The target is acyl-coenzyme A thioesterase 13.

Target sequence: MEPVRPRTRREERNSDSVLPSPSRSRPGAGERSTMSRVPKNLQELMKAITGVRGFDRVVEKVTLFSAVPGKVICEMKVEEEHTNKMGTLHGGLIATLVDSISTVALLLSERGAPGVSVDMNITYMSPAKMGEDILITAHILKQGKTLAFTSVDLTNKVTGKLIAQGRHTKHLGN

Starting minibinder: FSENMTPKEKRDFVKLHIFALSNLLRIVLEHVKDKKERKRKFKKYRDRLKGFLDIAEKLGLHRTARTFRKRLRKYEKAL

Backbone model:
Amino acid sequence: MEPVRPRTRREERNSDSVLPSPSRSRPGAGERSTMSRVPKNLQELMKAITGVRGFDRVVEKVTLFSAVPGKVICEMKVEEEHTNKMGTLHGGLIATLVDSISTVALLLSERGAPGVSVDMNITYMSPAKMGEDILITAHILKQGKTLAFTSVDLTNKVTGKLIAQGRHTKHLGN
Amino acid sequence: FSENMTPKEKRDFVKLHIFALSNLLRIVLEHVKDKKERKRKFKKYRDRLKGFLDIAEKLGLHRTARTFRKRLRKYEKAL
């Protein structure tokens, strides 16, 4: 069942000041969607984390779409460099995204550490073609003292079609 | 905060930034080998973290603030 998405947008003349509180209560409602918008600062921090820690280069093409504690949704456009001979998203790259984005989810959590992989299982269900936008949704299913259990779903952004589903268990180094 | 955020959204926003900044400090210590650059990046992210910890206190996130101030002190000693 698909939720209804309102399509109301209005452009507002900005009036920014140093203090965050003196808003004239005029709603900037057209900029708000039904999903949490990722603050610019959090996107910058994700890029700093992935750059300093040396994540796989494909992560540079991934942007943070939405985040709350314990769940991150990232977005990527499938481009030619990401595809196999058939023009579909390469299975090895899907595995890299599962590994990387589950790690991002852990690094955006209270007890997060990048850890090392213990087990990764990926079910490939349907192709993603060049030109499609995909969402990569990572959940922390459980985080104990030594193990973190995560899931990662890849879906078509427009249709919601499930492309692949991963489970990734990581050993947390203390 | 420049939006009409619910209290939960404000708490999640502050927590995410605290978590990200705290992990970034640890990652800087572990992966940036040049001492000048390590200290520069560490100070930059530490100063931002301190700001969010102050906001966390004002929002009543006292356990979070206490936990991450303790971690910050640990990282400062390792710098």

Nothing here was measured in a lab: the structures were predicted, and each edit's effect was judged from the computed interface.

## Variant 1: H17→W and F19→W

According to the prediction, H17→W and F19→W together made the binder no better or worse at holding the target. Both sit in the binder's first helix. W17 left the target's P39 for E44 and L45, while W19 lay against the same target residues as F19 had: P69, L108, S109 and E110. The pose shifted, apparently making room for the larger rings at no net gain. The starting design remained the incumbent.

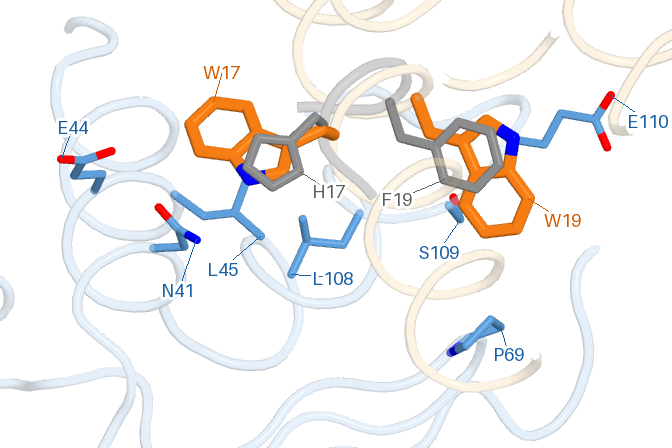
H17→W and F19→W near the target's E44, L45, P69 and L108 to E110, with old side chains in gray, new ones in orange and target residues in blue. In every panel, a dashed line is a polar contact in that particular model; the text counts only contacts that most of the models share.

## Variant 2: E3→A and R48→V

With E3→A and R48→V, the binder's predicted association with the target deteriorated. Binder position 3, in a loop, had no stable contact before or after. R48, in the second helix, had grazed the target's N41 and L45, and valine lost even that. A long polar side chain may be useful there, but such faint contacts explain little. Neither edit was kept.

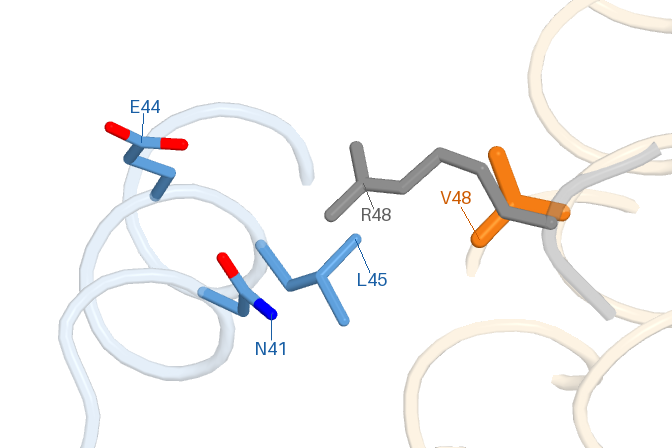
R48→V beside the target's N41, E44 and L45.

## Variant 3: L16→F and Y45→F

Consider L16→F with Y45→F. The pair was predicted to hurt binding badly. In the first helix, F16 kept leucine's contacts with the target's L42, A67, V68 and P69 and added L108. In the second, Y45 had rested on the target's L45, whereas F45 only brushed E44 in the shifted pose. Crowding at 16 or the missing hydroxyl at 45 could have been responsible, and both edits were dropped.

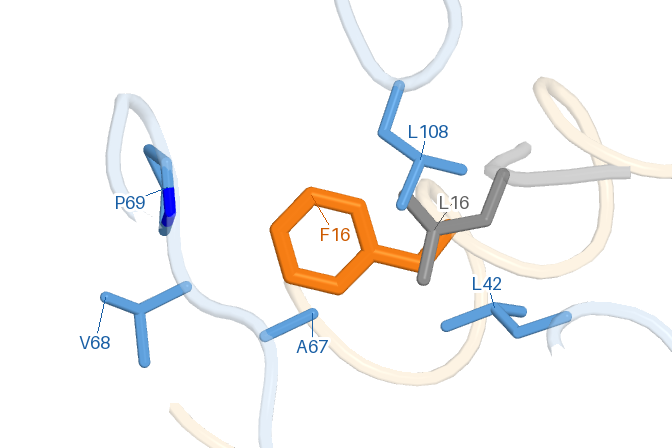
L16→F among the target's L42, A67, V68, P69 and L108.

## Variant 4: F13→Y and F68→Q

The prediction had F13→Y and F68→Q making the binder better at holding the target. Y13, in the first helix, stayed against the target's P39. In the third helix, F68 had leaned on the target's E110, and Q68 hydrogen-bonded to that residue's backbone instead. An amide plausibly suits this polar loop better than a greasy ring does.

The pose also shifted, giving the binder's H17 a hydrogen bond to the target's N41. Neither edit could be credited alone, and both were carried into the new incumbent.

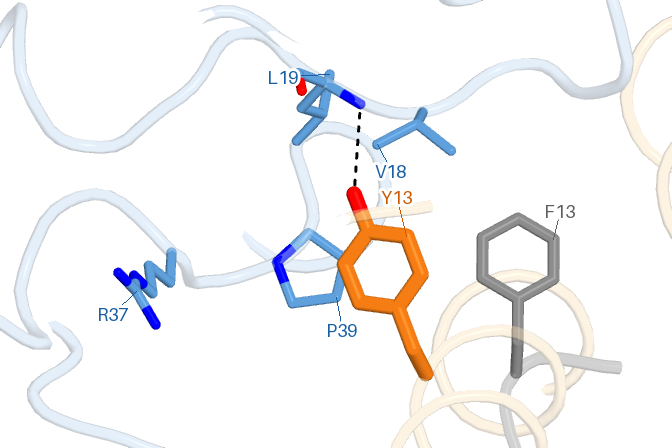
F13→Y near the target's V18, L19, R37 and P39.

## Variant 5: F19→Y

With F19→Y, the modelled association weakened. Tyrosine still lay along the target's L108, S109 and E110 but lost P69. As the pose moved, the binder's H17 also lost its hydrogen bond to the target's N41. The added hydroxyl may have been awkward to accommodate in a partly nonpolar spot. The incumbent kept F19.

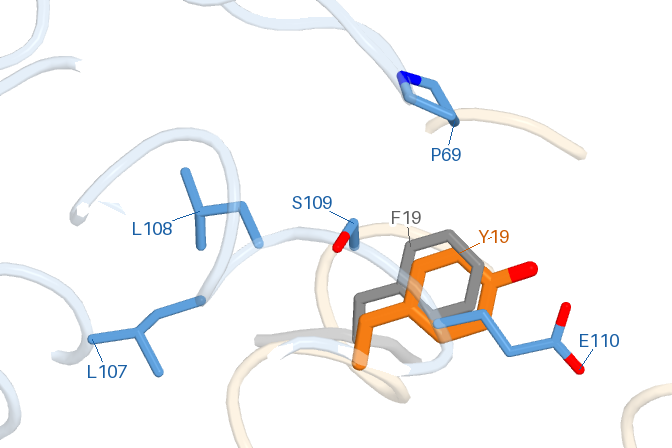
F19→Y beside the target's P69 and L107 to E110.

## Variant 6: L16→R

Take L16→R. It was predicted to do severe harm to binding. The incumbent's leucine nestled among the target's P39, A67, V68, P69 and L108. Arginine hydrogen-bonded to the backbone of A67 and still touched V68 and P69, but gave up P39 and L108. That bond probably could not repay the cost of putting a charge in a hydrophobic patch. Leucine stayed.

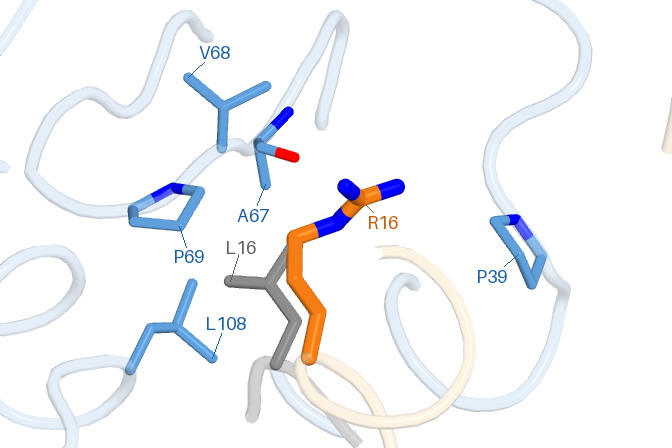
L16→R among the target's P39, A67, V68, P69 and L108.

## Variant 7: F1→M and D12→Q

According to the prediction, F1→M and D12→Q left the binder worse at holding the target. The binder's first residue made no lasting contact in either form. In the first helix, D12 had rested on the target's P69, while Q12 met V68. The binder took up a different pose altogether, so this local change may be only part of the explanation. The incumbent stood.

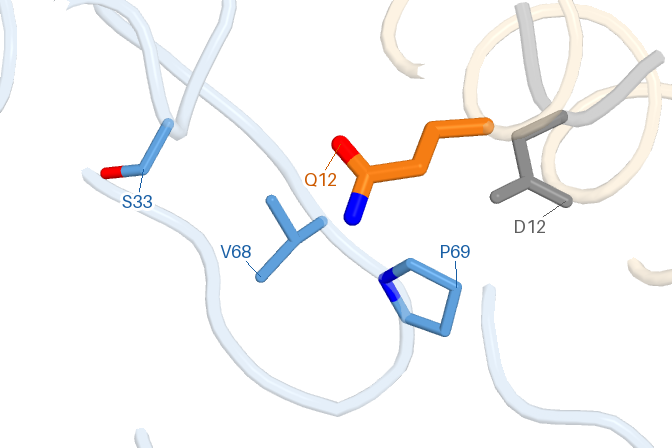
D12→Q near the target's S33, V68 and P69.

## Variant 8: D12→N

With D12→N, the computed association held about steady. Asparagine, close to aspartate in size, preserved the contact with the target's P69 and added V68 as the pose shifted. The negative charge therefore seemed dispensable, though removing it brought no advantage. The incumbent kept D12.

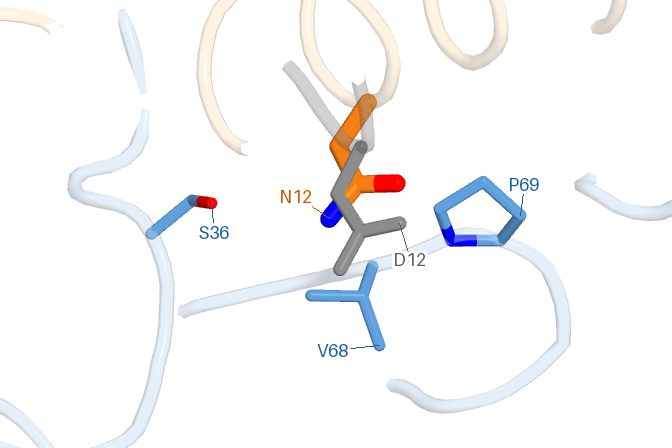
D12→N near the target's S36, V68 and P69.

## Variant 9: Y13→V

Now for Y13→V, which was predicted to hurt binding. Tyrosine had sat against the target's P39, but valine scarcely reached it, and the pose shifted. Valine is short, and its branching next to the backbone is a poor fit for helices. Either property could have mattered, and Y13 was retained.

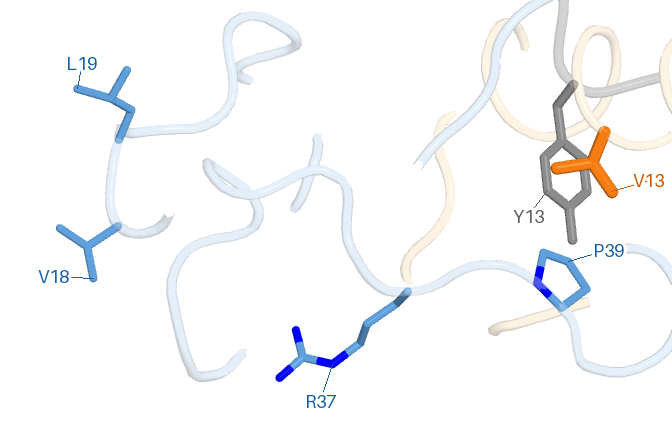
Y13→V near the target's V18, L19, R37 and P39.

## Variant 10: F1→Y and L16→N

In the prediction, F1→Y and L16→N made the binder far worse at holding the target. Binder position 1 again had no stable partner. N16 touched the target's L42 and hydrogen-bonded to the backbone of A67, but abandoned leucine's packing with P39, V68, P69 and L108. The edits were not separated, yet the resemblance to L16→R suggests that the loss of nonpolar cover at 16 was the problem. Both were discarded.

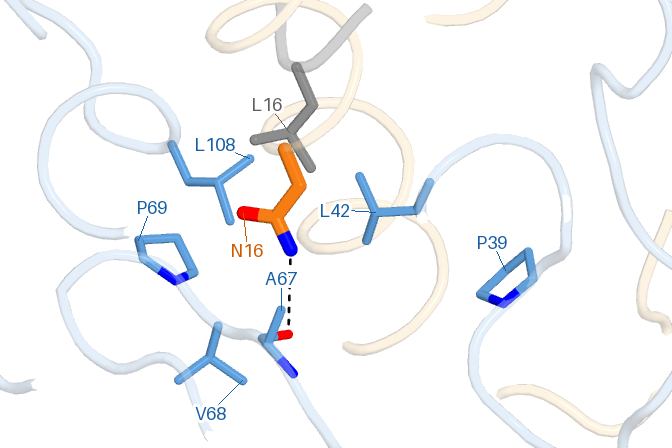
L16→N among the target's P39, L42, A67, V68, P69 and L108.

## Variant 11: N4→D and R26→F

With N4→D and R26→F, the predicted association deteriorated. N4, in the binder's opening loop, had skimmed the target's R7 and R9, but aspartate formed no stable contact despite its complementary charge. In the first helix, F26 lay on the target's P114 just as arginine had.

The pose shifted, and the binder's H17 lost the target's P39 and N41, including its hydrogen bond. That may have mattered more than either local change. The incumbent was unchanged.

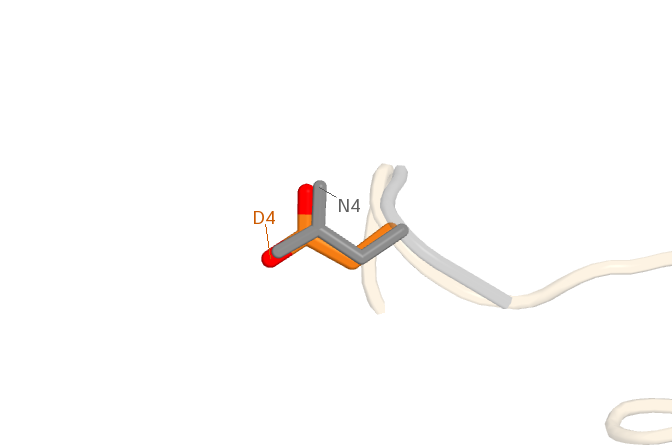
N4→D, with the old binder laid onto the new pose and no target residue close enough to draw.

## Variant 12: L16→K

Consider L16→K. It was predicted to hurt binding severely. Lysine formed a salt bridge with the target's E31, touched L42 and A67, and hydrogen-bonded to the A67 backbone, but left P39, V68, P69 and L108. In the shifted pose, the binder's Y13 came off the target's P39, and its Q68 lost the bond to the target's E110 backbone. Even a salt bridge seemed a poor trade for leucine's hydrophobic fit, and the edit was dropped.

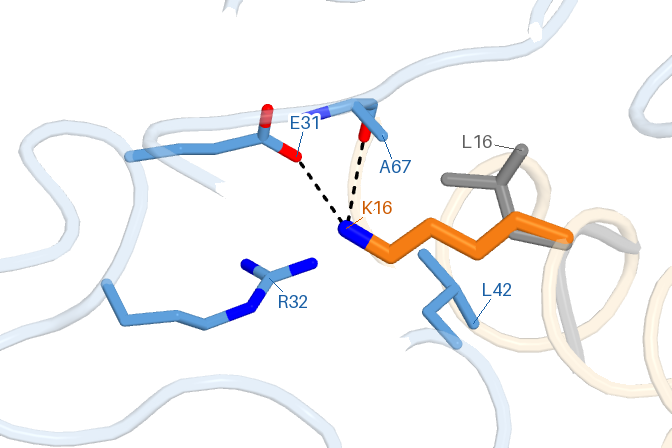
L16→K near the target's E31, R32, L42 and A67, with the old binder laid onto the new pose.

## Variant 13: H17→N

According to the prediction, H17→N made the binder better at holding the target. Like histidine, asparagine touched the target's P39 and hydrogen-bonded to N41, although it no longer pressed against N41. The smaller amide may have made that bond with less crowding as the pose adjusted, but the contacts alone do not explain the gain. N17 joined Y13 and Q68 in the new incumbent.

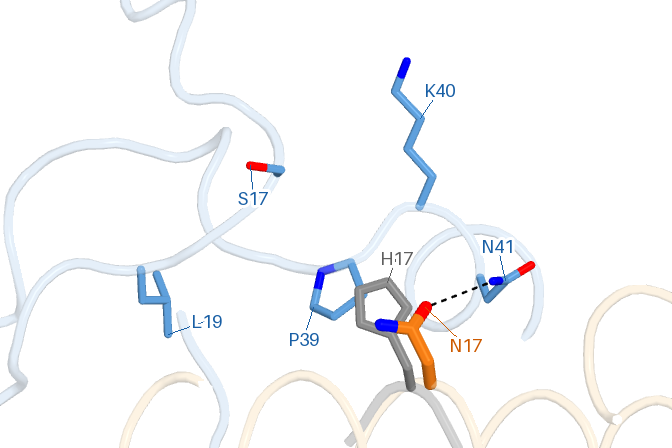
H17→N near the target's P39, K40 and N41.

## Variant 14: L24→F and R48→V

With L24→F and R48→V, the modelled association fell sharply. In the first helix, L24 had lain against the target's E44 and L45, while F24 spread across L45, A48, I49 and V52. The binder's R48 by now had a hydrogen bond to the target's N41 and a salt bridge to E44, and valine erased both.

The pose shifted, pulling the binder's L16 and N17 off the target's P39. R48→V had now appeared in two losing variants, which casts suspicion on it, though it was never tested alone. Neither edit was kept.

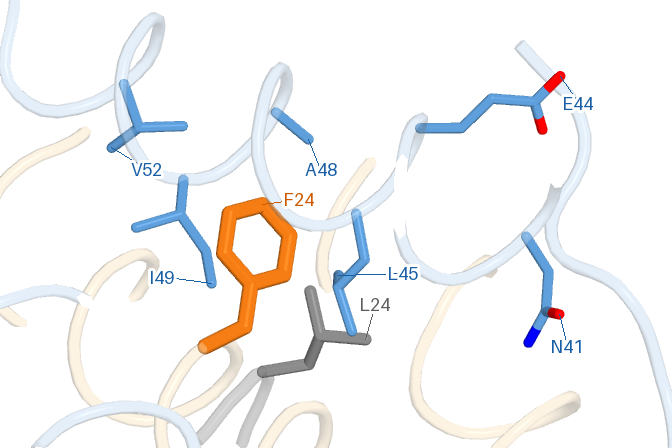
L24→F near the target's E44, L45, A48, I49 and V52.

## Variant 15: F19→L

Take F19→L, which left predicted binding about where it was. Leucine held on to the target's L108 and S109 but lost P69 and E110 as the pose shifted. An aromatic ring thus seemed unnecessary. Losing P69 was also unlikely to be the whole reason tyrosine had fared worse here, which points back to its hydroxyl. F19 stayed.

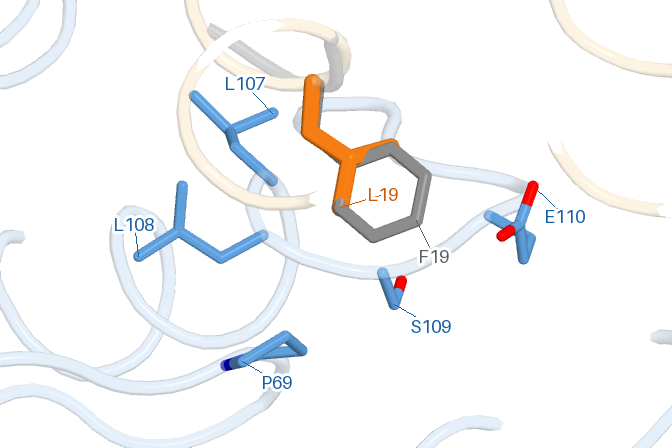
F19→L beside the target's P69 and L107 to E110.

## Variant 16: F1→S and Y13→L

The prediction found the binder no better or worse at holding the target with F1→S and Y13→L. S1, like F1, had no stable contact. L13 maintained tyrosine's packing against the target's P39, which valine had largely lost. Reaching that proline appeared to matter more than having a ring or a hydroxyl. The incumbent stood.

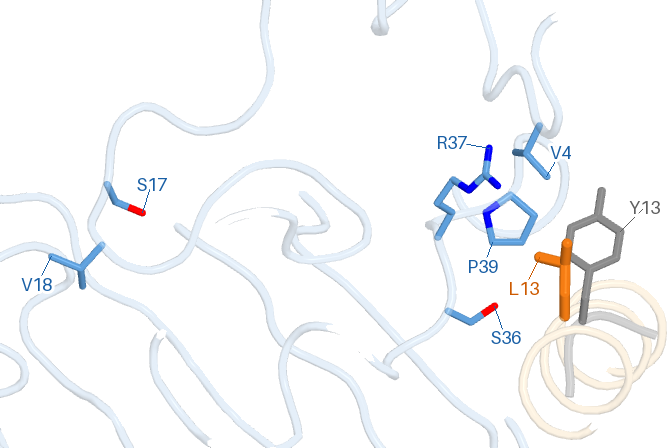
Y13→L near the target's V18, S36, R37 and P39.

## Variant 17: I27→V

With I27→V, the computed association held. Both side chains, in the binder's first helix, only skimmed the target's L45, A48 and I49, so trimming a methyl group presumably removed little of value. The binder's F19 lost contact with the target's P69, again without evident cost. I27 was retained.

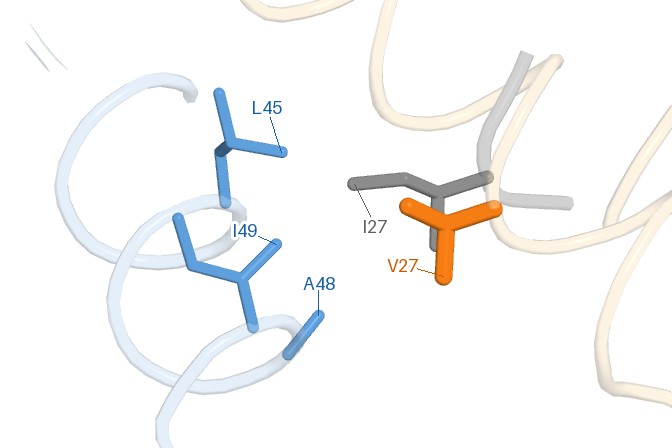
I27→V beside the target's L45, A48 and I49.

## Variant 18: R26→W

Consider R26→W. It made no real difference to predicted binding. Tryptophan kept arginine's contact with the target's P114 and extended to V52, while the binder's R71 lost its hydrogen bond to the target's G112 backbone. Those changes may have offset each other, and the incumbent kept R26.

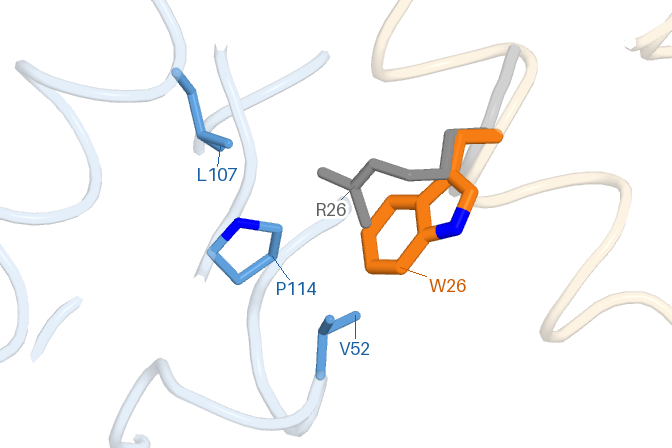
R26→W near the target's V52, L107 and P114.

## What this target wants

The best design carried F13→Y, H17→N and F68→Q. It was predicted to bind far better than the starting design, with a confidently modelled interface.

Final sequence: FSENMTPKEKRDYVKLNIFALSNLLRIVLEHVKDKKERKRKFKKYRDRLKGFLDIAEKLGLHRTARTQRKRLRKYEKAL

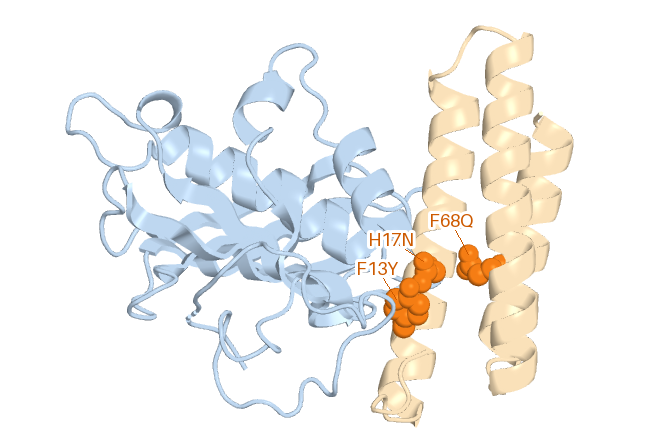
The whole final complex, with the target in pale blue, the binder in pale orange and the side chains that differ from the start as orange spheres.

The predictions favor a first helix anchored by leucine at binder position 16, in the hydrophobic patch formed by the target's P39, A67, V68, P69 and L108. Position 13 needs enough reach to cover the target's P39, as tyrosine and leucine had. Position 17 did best with a compact amide bonded to the target's N41. Position 19 suits a nonpolar side chain, such as phenylalanine or leucine, against the target's L108 and S109. Binder positions 12, 26 and 27 accepted some substitution without gain.

Around that core, the predictions favor polar partners. The binder's R48 bonded to the target's N41 and E44, its Y45 to E44, its T64 and Q68 to E110, and its N23 and R71 to the backbones of L107 and G112, respectively. None of these was tested in isolation, so their individual worth is less certain.

Above all, the predictions argue against charged or polar residues at binder position 16, even when they offer a new hydrogen bond or salt bridge. They also disfavor valine at 13 and tyrosine at 19 and, more tentatively, removing R48 or putting phenylalanine at 16 or 24.